A phenylalanine at the start of a helix stood out in this site on a NIPSNAP family protein from Rhizobium. The site ran along that helix and across to a strand, mixing aromatic and charged side chains, and the binder was a 118-residue nanobody. All structures and binding outcomes here were computed, not measured.

Target sequence: MITCHLRYIIDAYKIAEFEDYARRWIPIVNRMGGTHHGYFLPSEGASNVAVALFSFPSFTAYEAYRNRMAADAECQATLELEAKNRSIISYERSFMRPVLG

Starting nanobody: QVQLQESGGGLVQAGGSLRLSCAASAALSRFVLVGWYRQAPGKERAAAAAASRGGDSDAADSVKGRFTISRDNAKNTVYLQMNSLKPEDTAVYYCAAEEARRLFGLYWGQGTQVTVSS

The predicted pose of the binder on its target:
């Protein structure tokens, strides 16, 4: 079990656009063999930092997900929408070992 | 723009071994994940092995225990050690890499052919 951690710097004037992106992405990960733990948007504190966490059984399962994205119409539409909205200023992907109980 | 170049493919007898290399034009420390995919004739491209920047790795169930991914950061090179090769391992093998800070897409190599004769 591996967990992908994404830390986003988002445009604070485009939180609604980022939230729409996040809502679209959650079911995509879930149907492609992952478990999405959610997006966490600013509430109190920094107005422009968001985090997402999702897990896969292995790195090769994550690789399979990334490979399937290239041919998936919903993934491509979601990525194209974000390319137009530009709600994400930057992000960093890392992998973590989960402890879930 | 990152370039990945595979080498080391070829013809090998069943039961034999082969080591593939993937040379990167950038430091491997840029990539949170490196991996090997393969595409057999008439089949979809499938993940074979992957390694995180932190050193953890795994392989797909179909090759687990036979294929090992590794890397040499000093040479900016990723390896796939393939042992106990079978005719069903015949495929084009592709190296792929994912950057921590790139929003979309993987970098891909052009592929190297591996043919396992019976």
């Amino acid at each position: 079990m591996i967990t992908c951690h994404l830390r986003y710097i988002i445009d604070a004037y485009k939180i609604a656009e980022f939230e729409d992106y996040a809502r679209r992405w959650i079911p995509i990960v879930n149907r492609m063999g992952g478990t999405h733990h959610g997006y966490f948007l600013p509430s109190e504190g920094a107005s422009n930092v968001a985090v997402a966490l999702f897990s896969f059984p292995s790195f090769t399962a994550y690789e399979a997900y990334r490979n399937r994205m290239a041919a998936d119409a919903e993934c491509q539409a979601t990525l194209e929408l974000e390319a137009k909205n530009r709600s994400i200023i930057s992000y960093e992907r890392s992998f973590m070992r989960p402890v879930l109980g | 723009q990152v370039q990945l170049q595979e080498s080391g493919g070829g013809l090998v007898q069943a039961g034999g071994s082969l080591r593939l290399s993937c040379a990167a034009s950038a430091a491997l420390s840029r990539f949170v994940l490196v991996g090997w995919y393969r595409q057999a004739p008439g089949k979809e491209r499938a993940a074979a092995a992957a390694a995180s920047r932190g050193g953890d790795s795994d392989a797909a169930d179909s090759v687990k225990g036979r294929f090992t991914i590794s890397r040499d950061n000093a040479k900016n090179t990723v390896y796939l050690q393939m042992n106990s090769l079978k005719p069903e391992d015949t495929a084009v093998y592709y190296c792929a890499a994912e950057e921590a800070r790139r929003l979309f897409g993987l970098y891909w190599g052009q592929g190297t052919q591996v043919t396992v004769s019976s």

Numbering is sequential along each chain rather than by an antibody scheme. At the start, the binder's CDR1, CDR2 and framework faced the target helix bearing F59, Y62, E63 and R66, while CDR3 ran beside the target strand from Y91 to F95. Each design was made from, and compared with, the best design so far.

The first design changed V to I at position 34 and G to S at position 35, both in CDR1, and predicted stability stayed about the same. Binder S35 hydrogen-bonded to target E63, as the glycine backbone had, and added side-chain contact, while I34 made no lasting contact. Binder A47 and A50 lost touch with E63, perhaps offsetting the gain. Neither change was kept.

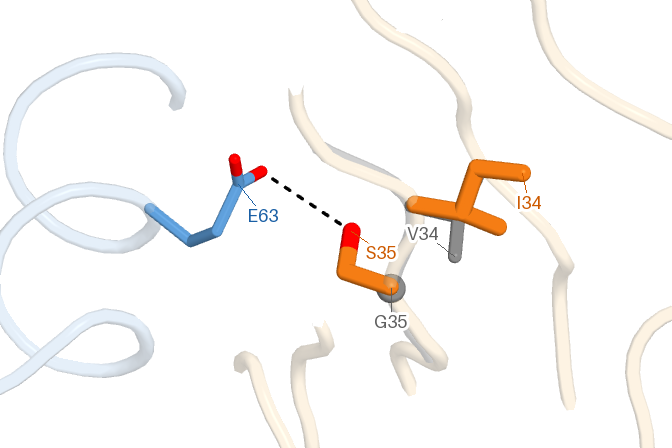
V to I at position 34 and G to S at position 35 near target E63, with old side chains gray, new ones orange and target residues blue. Here and below, any dashes link polar atoms that lie close in one sampled model; only those that persist from model to model count as bonds in the text.

Changing G to W at position 35 and S to D at position 52 was predicted to destabilize the complex. Binder W35 lay against target F59, Y62 and E63, and D52 in CDR2 still touched F59. However, framework residues Y37 and R45 lost contacts with target N67, suggesting that the large ring wedged the surfaces apart, though the aspartate may also have contributed.

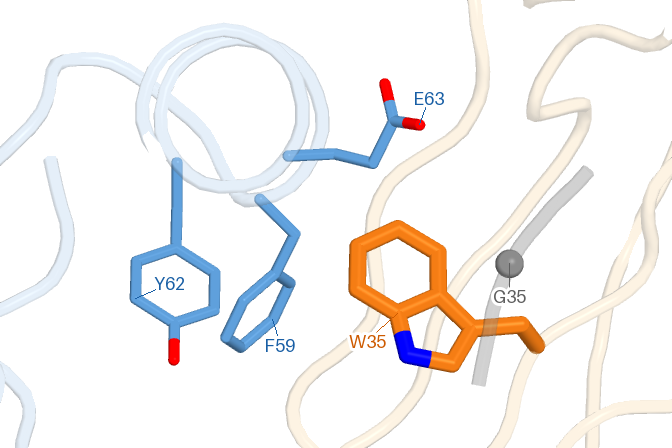
G to W at position 35, with target F59, Y62 and E63.

A design with G to S at position 35 and D to Y at position 58 was predicted to destabilize the complex greatly, and the model found no reliable placement for it. In CDR2, binder D58 had hydrogen-bonded to the backbone of target F59 and T60 and to the T60 side chain. Aspartate suits the free backbone NH groups at a helix's start. Since S35 had been tolerated earlier, the tyrosine was the likelier cause.

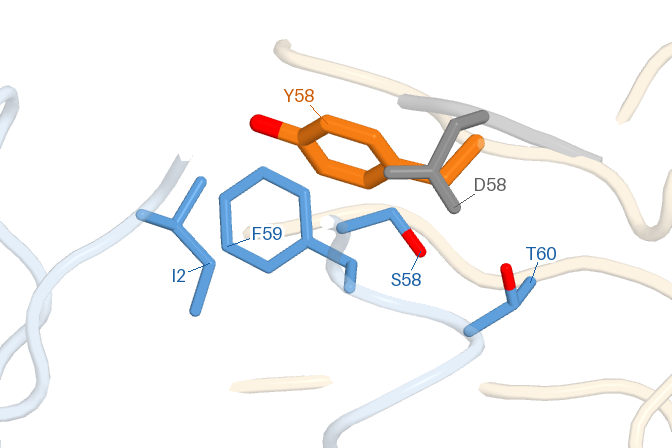
D to Y at position 58, overlaid on the earlier pose, with target S58, F59 and T60.

With L to I at position 33 and E to W at position 98, the prediction was a severely destabilized complex, with no dependable binding geometry. Binder L33 had nestled among target F59, Y62 and F95, and E98 in CDR3 had formed salt bridges with target R66 and R93. Tryptophan cannot pair with those charges, and isoleucine branches differently from leucine, so either could have been responsible.

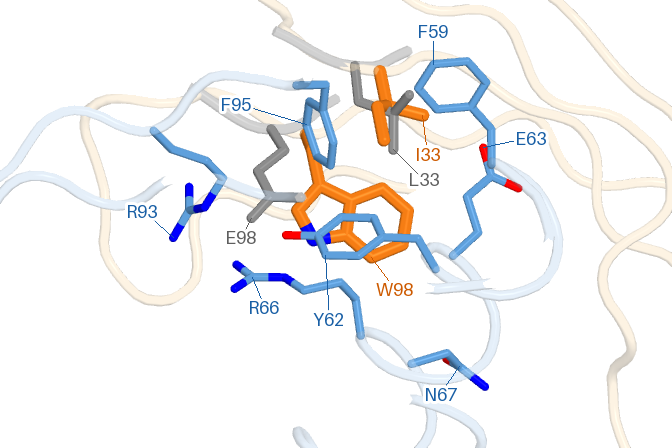
L to I at position 33 and E to W at position 98, with target residues including F59, Y62, R66, R93 and F95.

Two CDR3 changes, A to V at position 100 and F to I at position 104, left predicted stability essentially unchanged. Binder V100 kept the backbone hydrogen bond to target R93 and added contact with E92, while I104 reached target M69 as well as L79. Binder R101 lost its salt bridge to E92, which may have cancelled these gains. The starting design stayed in place.

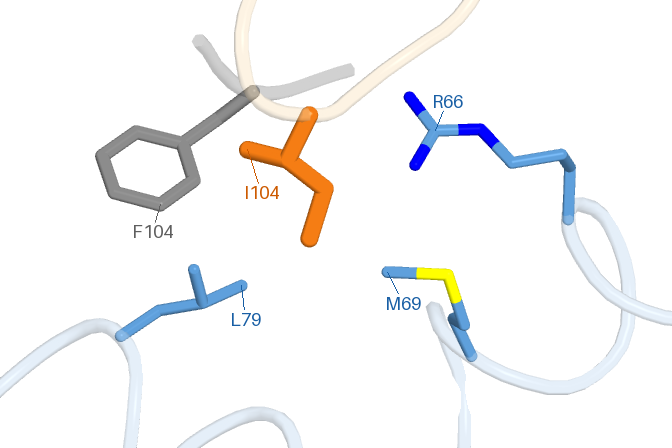
F to I at position 104, with target R66, M69 and L79.

The pairing of V to Q at position 32 with R to L at position 101 was predicted to destabilize the complex. Binder Q32 touched target R93 and F95 just as valine had, but brought a polar amide to an aromatic surface. L101 still met target E92 but could not form arginine's salt bridge. Both were plausible costs.

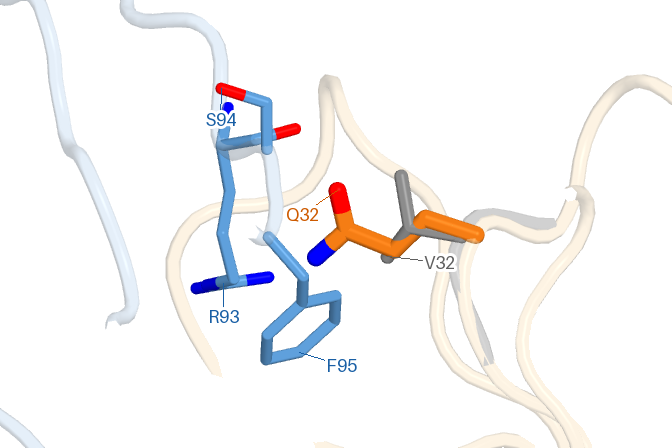
V to Q at position 32, with target R93, S94 and F95.

Strong destabilization was predicted for V to D at position 32 together with R to M at position 102, and the binder could not be placed with any certainty. Binder R102 had bonded to target Y91 through its backbone, which methionine could also do. Suspicion therefore fell more on D32, a charge where valine had covered target F95.

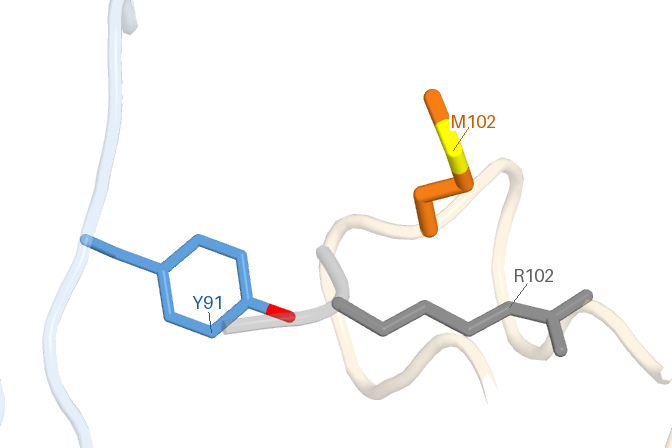
R to M at position 102, with target Y91.

Changing A to Q at position 100 and L to M at position 103 was predicted to stabilize the complex. Binder Q100 retained the backbone bond to target R93 and added a hydrogen bond to E92. Where leucine had touched only target Y91, the longer, flexible M103 also reached Y21 and I88, and its backbone bonded to R93 instead of Y91. Either change could explain the gain, and both entered the best design so far.

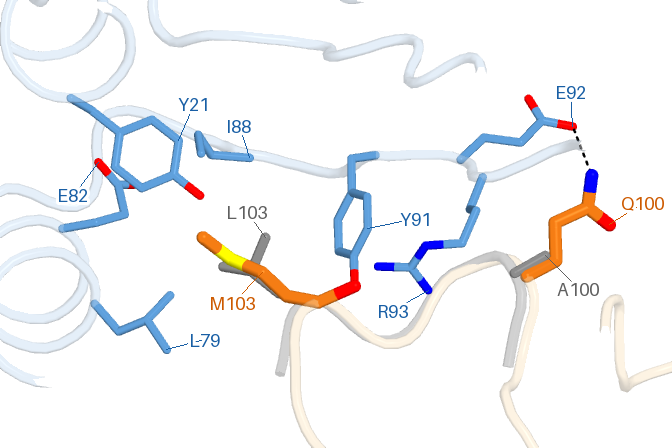
A to Q at position 100 and L to M at position 103, with target residues including Y21, I88, Y91, E92 and R93.

On its own, L to P at position 106 was predicted to stabilize the complex further and was carried forward. Both side chains only grazed target R66, and binder E98 lost its contacts with target Y62, so the contacts did not explain the result. Proline restricts the backbone and may have steadied CDR3.

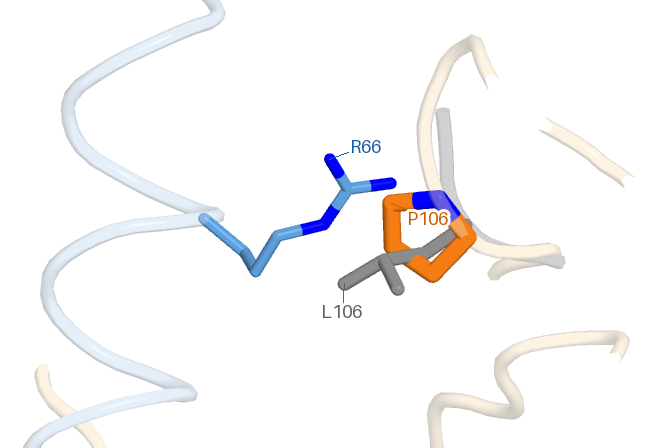
L to P at position 106, with target R66.

The next design, D to L at position 58 with A to Q at position 59, was predicted to destabilize the complex sharply and yielded no trustworthy arrangement of the chains. Binder A59 had hardly reached target T60. The larger loss was probably at position 58, since a leucine side chain cannot accept hydrogen bonds from the start of the target helix.

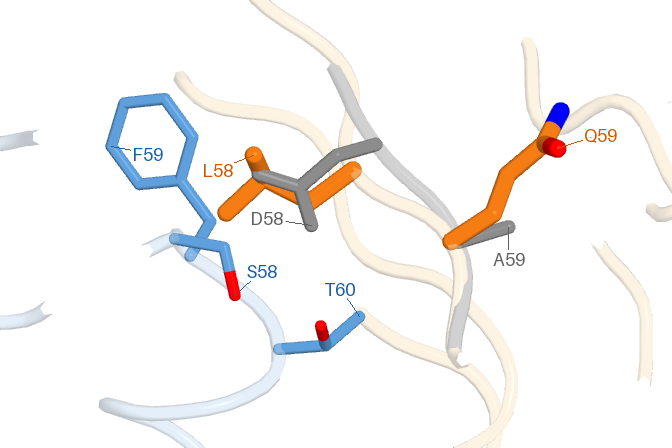
D to L at position 58 and A to Q at position 59, overlaid on the earlier pose, with target S58, F59 and T60.

For V to Y at position 32 and A to T at position 59, the model predicted a large destabilization. Binder T59 stayed marginal, while Y32 gained hydrogen bonds to target Y62 and R93. Binder E98, however, lost its salt bridge to R93. The bulky tyrosine seemed to have won its contacts at the expense of a more valuable charge pair.

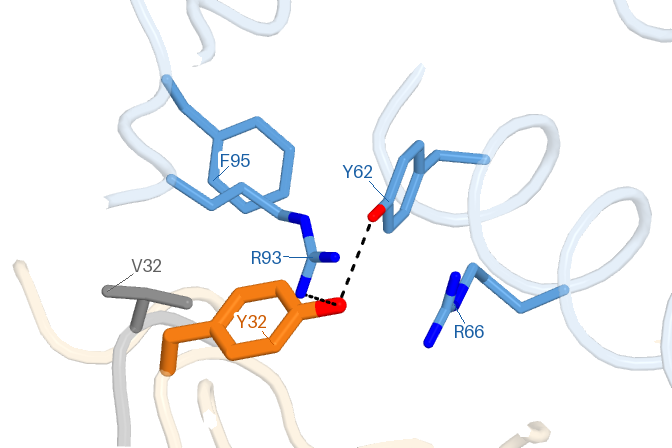
V to Y at position 32, with target Y62, R66, R93 and F95.

Combining D to N at position 58 with F to D at position 104 was predicted to destabilize the complex. Binder N58 preserved the hydrogen bonds to target F59 and T60, but lacked the negative charge that complements a helix's amino end. D104 gained a backbone bond to target R66 and gave up the hydrophobic contact with L79, and binder M103 left target Y21. The two effects could not be separated.

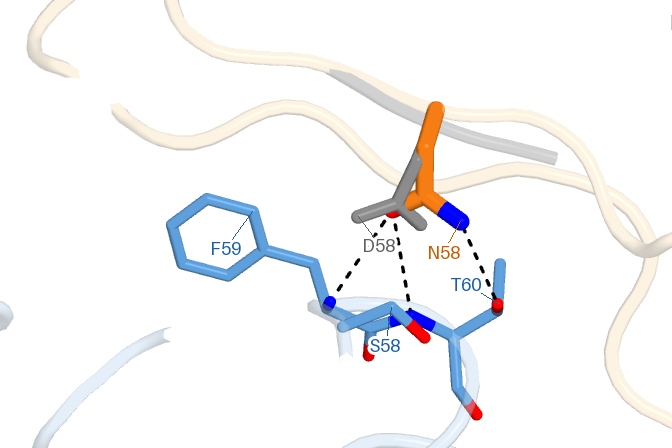
D to N at position 58, with target S58, F59 and T60.

A far less stable complex was predicted after changing G to E at position 35 and D to S at position 58. Binder E35 pressed its negative charge against target E63, where repulsion would be expected. S58 still bonded to the backbone of target F59 and T60, but lost the T60 side-chain bond and the close fit against target S58 and F59.

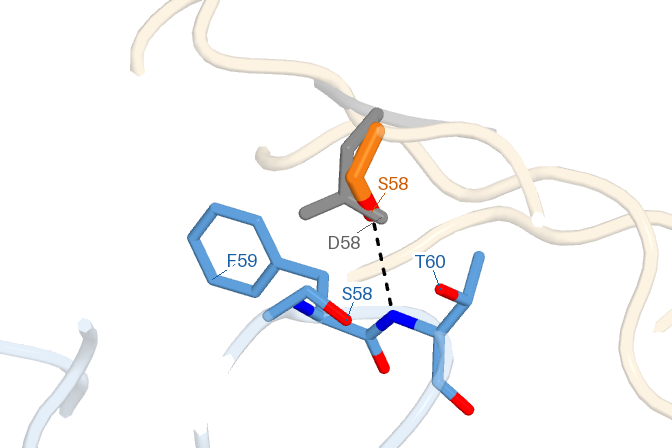
D to S at position 58, with target S58, F59 and T60.

The single change S to R at position 52 was predicted to destabilize the complex substantially. Arginine touched target F59, as serine had, and found no charged partner. Farther off, binder E98 fitted less closely against target R93, and Q100 lost its hydrogen bond to E92. The long side chain may have shifted the whole binder.

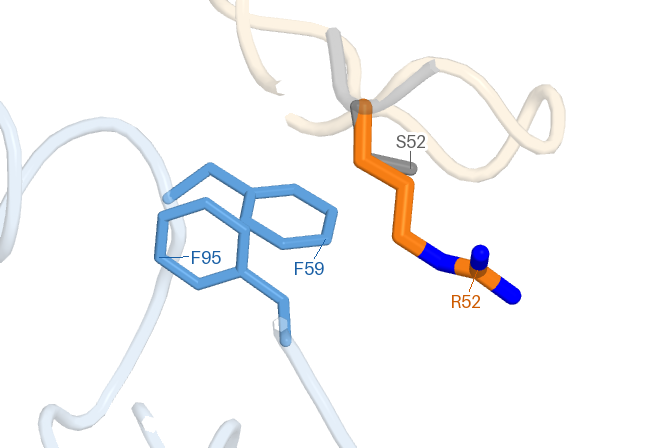
S to R at position 52, with target F59 and F95.

Changing E to D at position 98 and Q to S at position 100 was predicted to destabilize the complex. Binder D98 held both salt bridges but no longer lay snugly against target R66 and R93. S100 kept the backbone bond to R93 and lost glutamine's contacts with target E92. Reach appeared to matter at one or both positions.

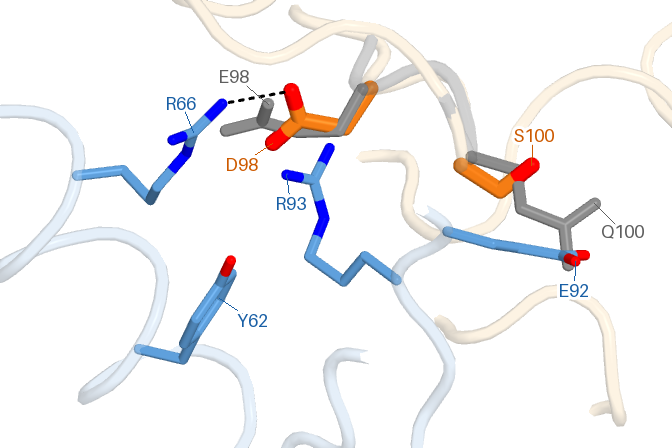
E to D at position 98 and Q to S at position 100, with target Y62, R66, E92 and R93.

S to V at position 52 was predicted neither to stabilize nor to destabilize the complex appreciably. Valine touched target F95 as well as F59, while binder V32 lost contact with target R93. The exchange looked roughly even, and serine was retained.

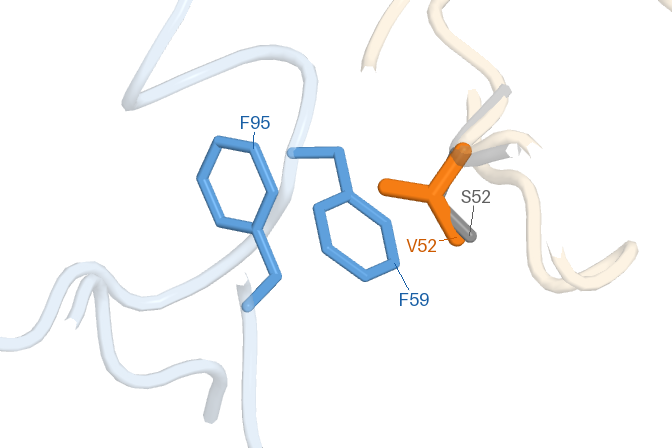
S to V at position 52, with target F59 and F95.

S to L at position 52 was predicted to destabilize the complex. Leucine reached the same two target phenylalanines as valine, but binder L33 lost contact with F59, and V32 again left R93. Together with the arginine result, this suggested room for only a small side chain.

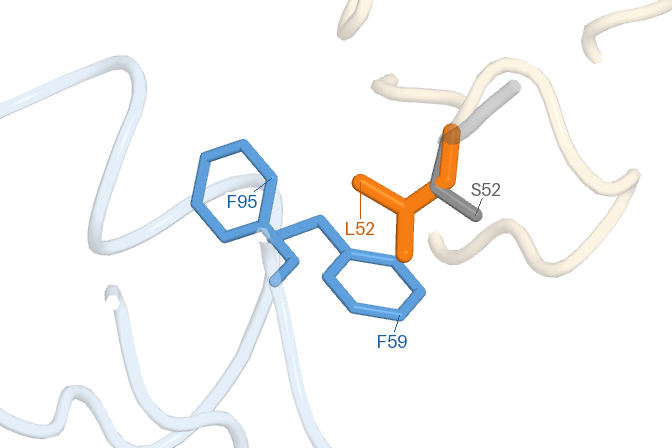
S to L at position 52, with target F59 and F95.

By itself, D to E at position 58 was predicted to destabilize the complex heavily. Glutamate kept the charge and the bonds to the backbone of target F59 and T60, but lost the T60 side-chain bond. Binder D56 also came away from target F59, and E98 loosened against R93. One extra methylene was apparently too much, implying that the position depended on exact length.

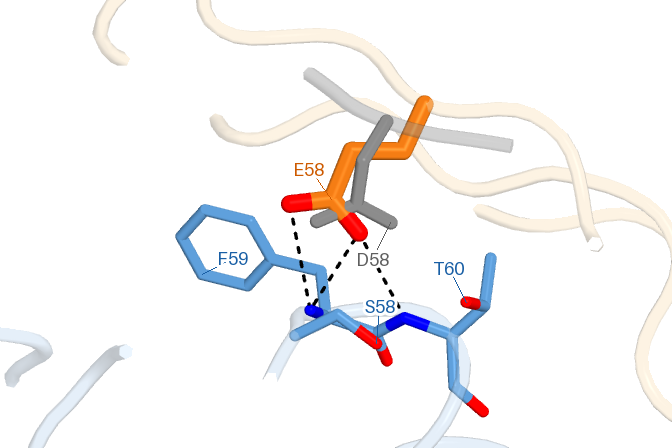
D to E at position 58, with target S58, F59 and T60.

A design with G to A at position 35 and E to D at position 99 was predicted to stabilize the complex, and both changes were kept. Glycine had by then scarcely met target E63, whereas alanine's methyl rested against it. Binder L33 also gained contact with E63 and Y37 added a hydrogen bond to it, although binder E98 now lay near that like charge. D99 made the same backbone bond to target R93 as glutamate. The visible gains lay around position 35, but neither change was tested alone.

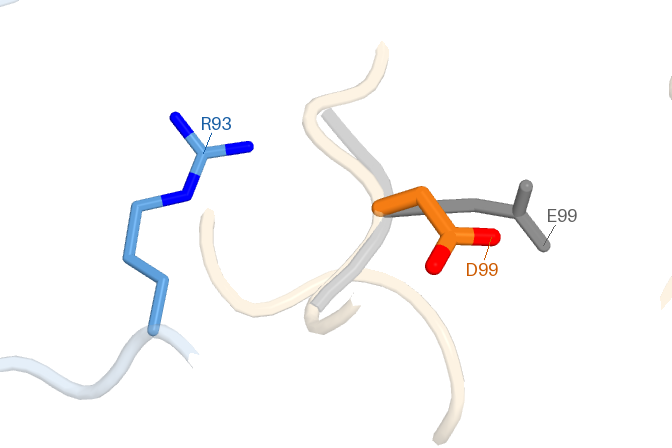
E to D at position 99, with target R93.

That design was the best overall, carrying A35, D99, Q100, M103 and P106. It was predicted to form a much more stable complex than the starting nanobody, and its interface was modelled with confidence.

Final nanobody: QVQLQESGGGLVQAGGSLRLSCAASAALSRFVLVAWYRQAPGKERAAAAAASRGGDSDAADSVKGRFTISRDNAKNTVYLQMNSLKPEDTAVYYCAAEDQRRMFGPYWGQGTQVTVSS

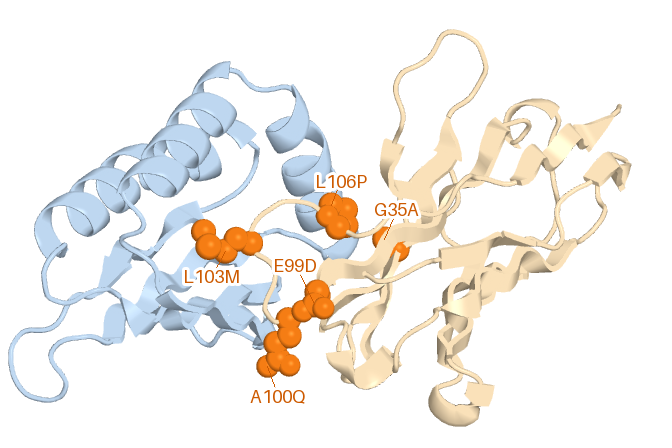
The whole final complex, with the target pale blue, the binder pale orange and side chains that differ from the start as orange spheres.

Along the target helix, the predictions favored aspartate at binder position 58, capping F59 and T60. Every design that replaced it fared worse, even with glutamate alone. They favored compact hydrophobic residues, V32 and L33, against the aromatic patch of target F59, Y62 and F95, and small residues at binder positions 35 and 52. Framework Y37 and R45, never varied, supplied hydrogen bonds to target E63 and N67.

In CDR3, the predictions favored glutamate at position 98 between target R66 and R93, backbone bonding to R93, and Q100 and R101 as partners for target E92. They also favored M103 against target I88 and Y91, a hydrophobic residue at 104 against L79, and proline at 106. They argued against bulk at position 52 and, less certainly because the changes came in pairs, against polar or large residues at 32 and a large or acidic residue at 35. Added contacts tended not to help when they displaced existing ones.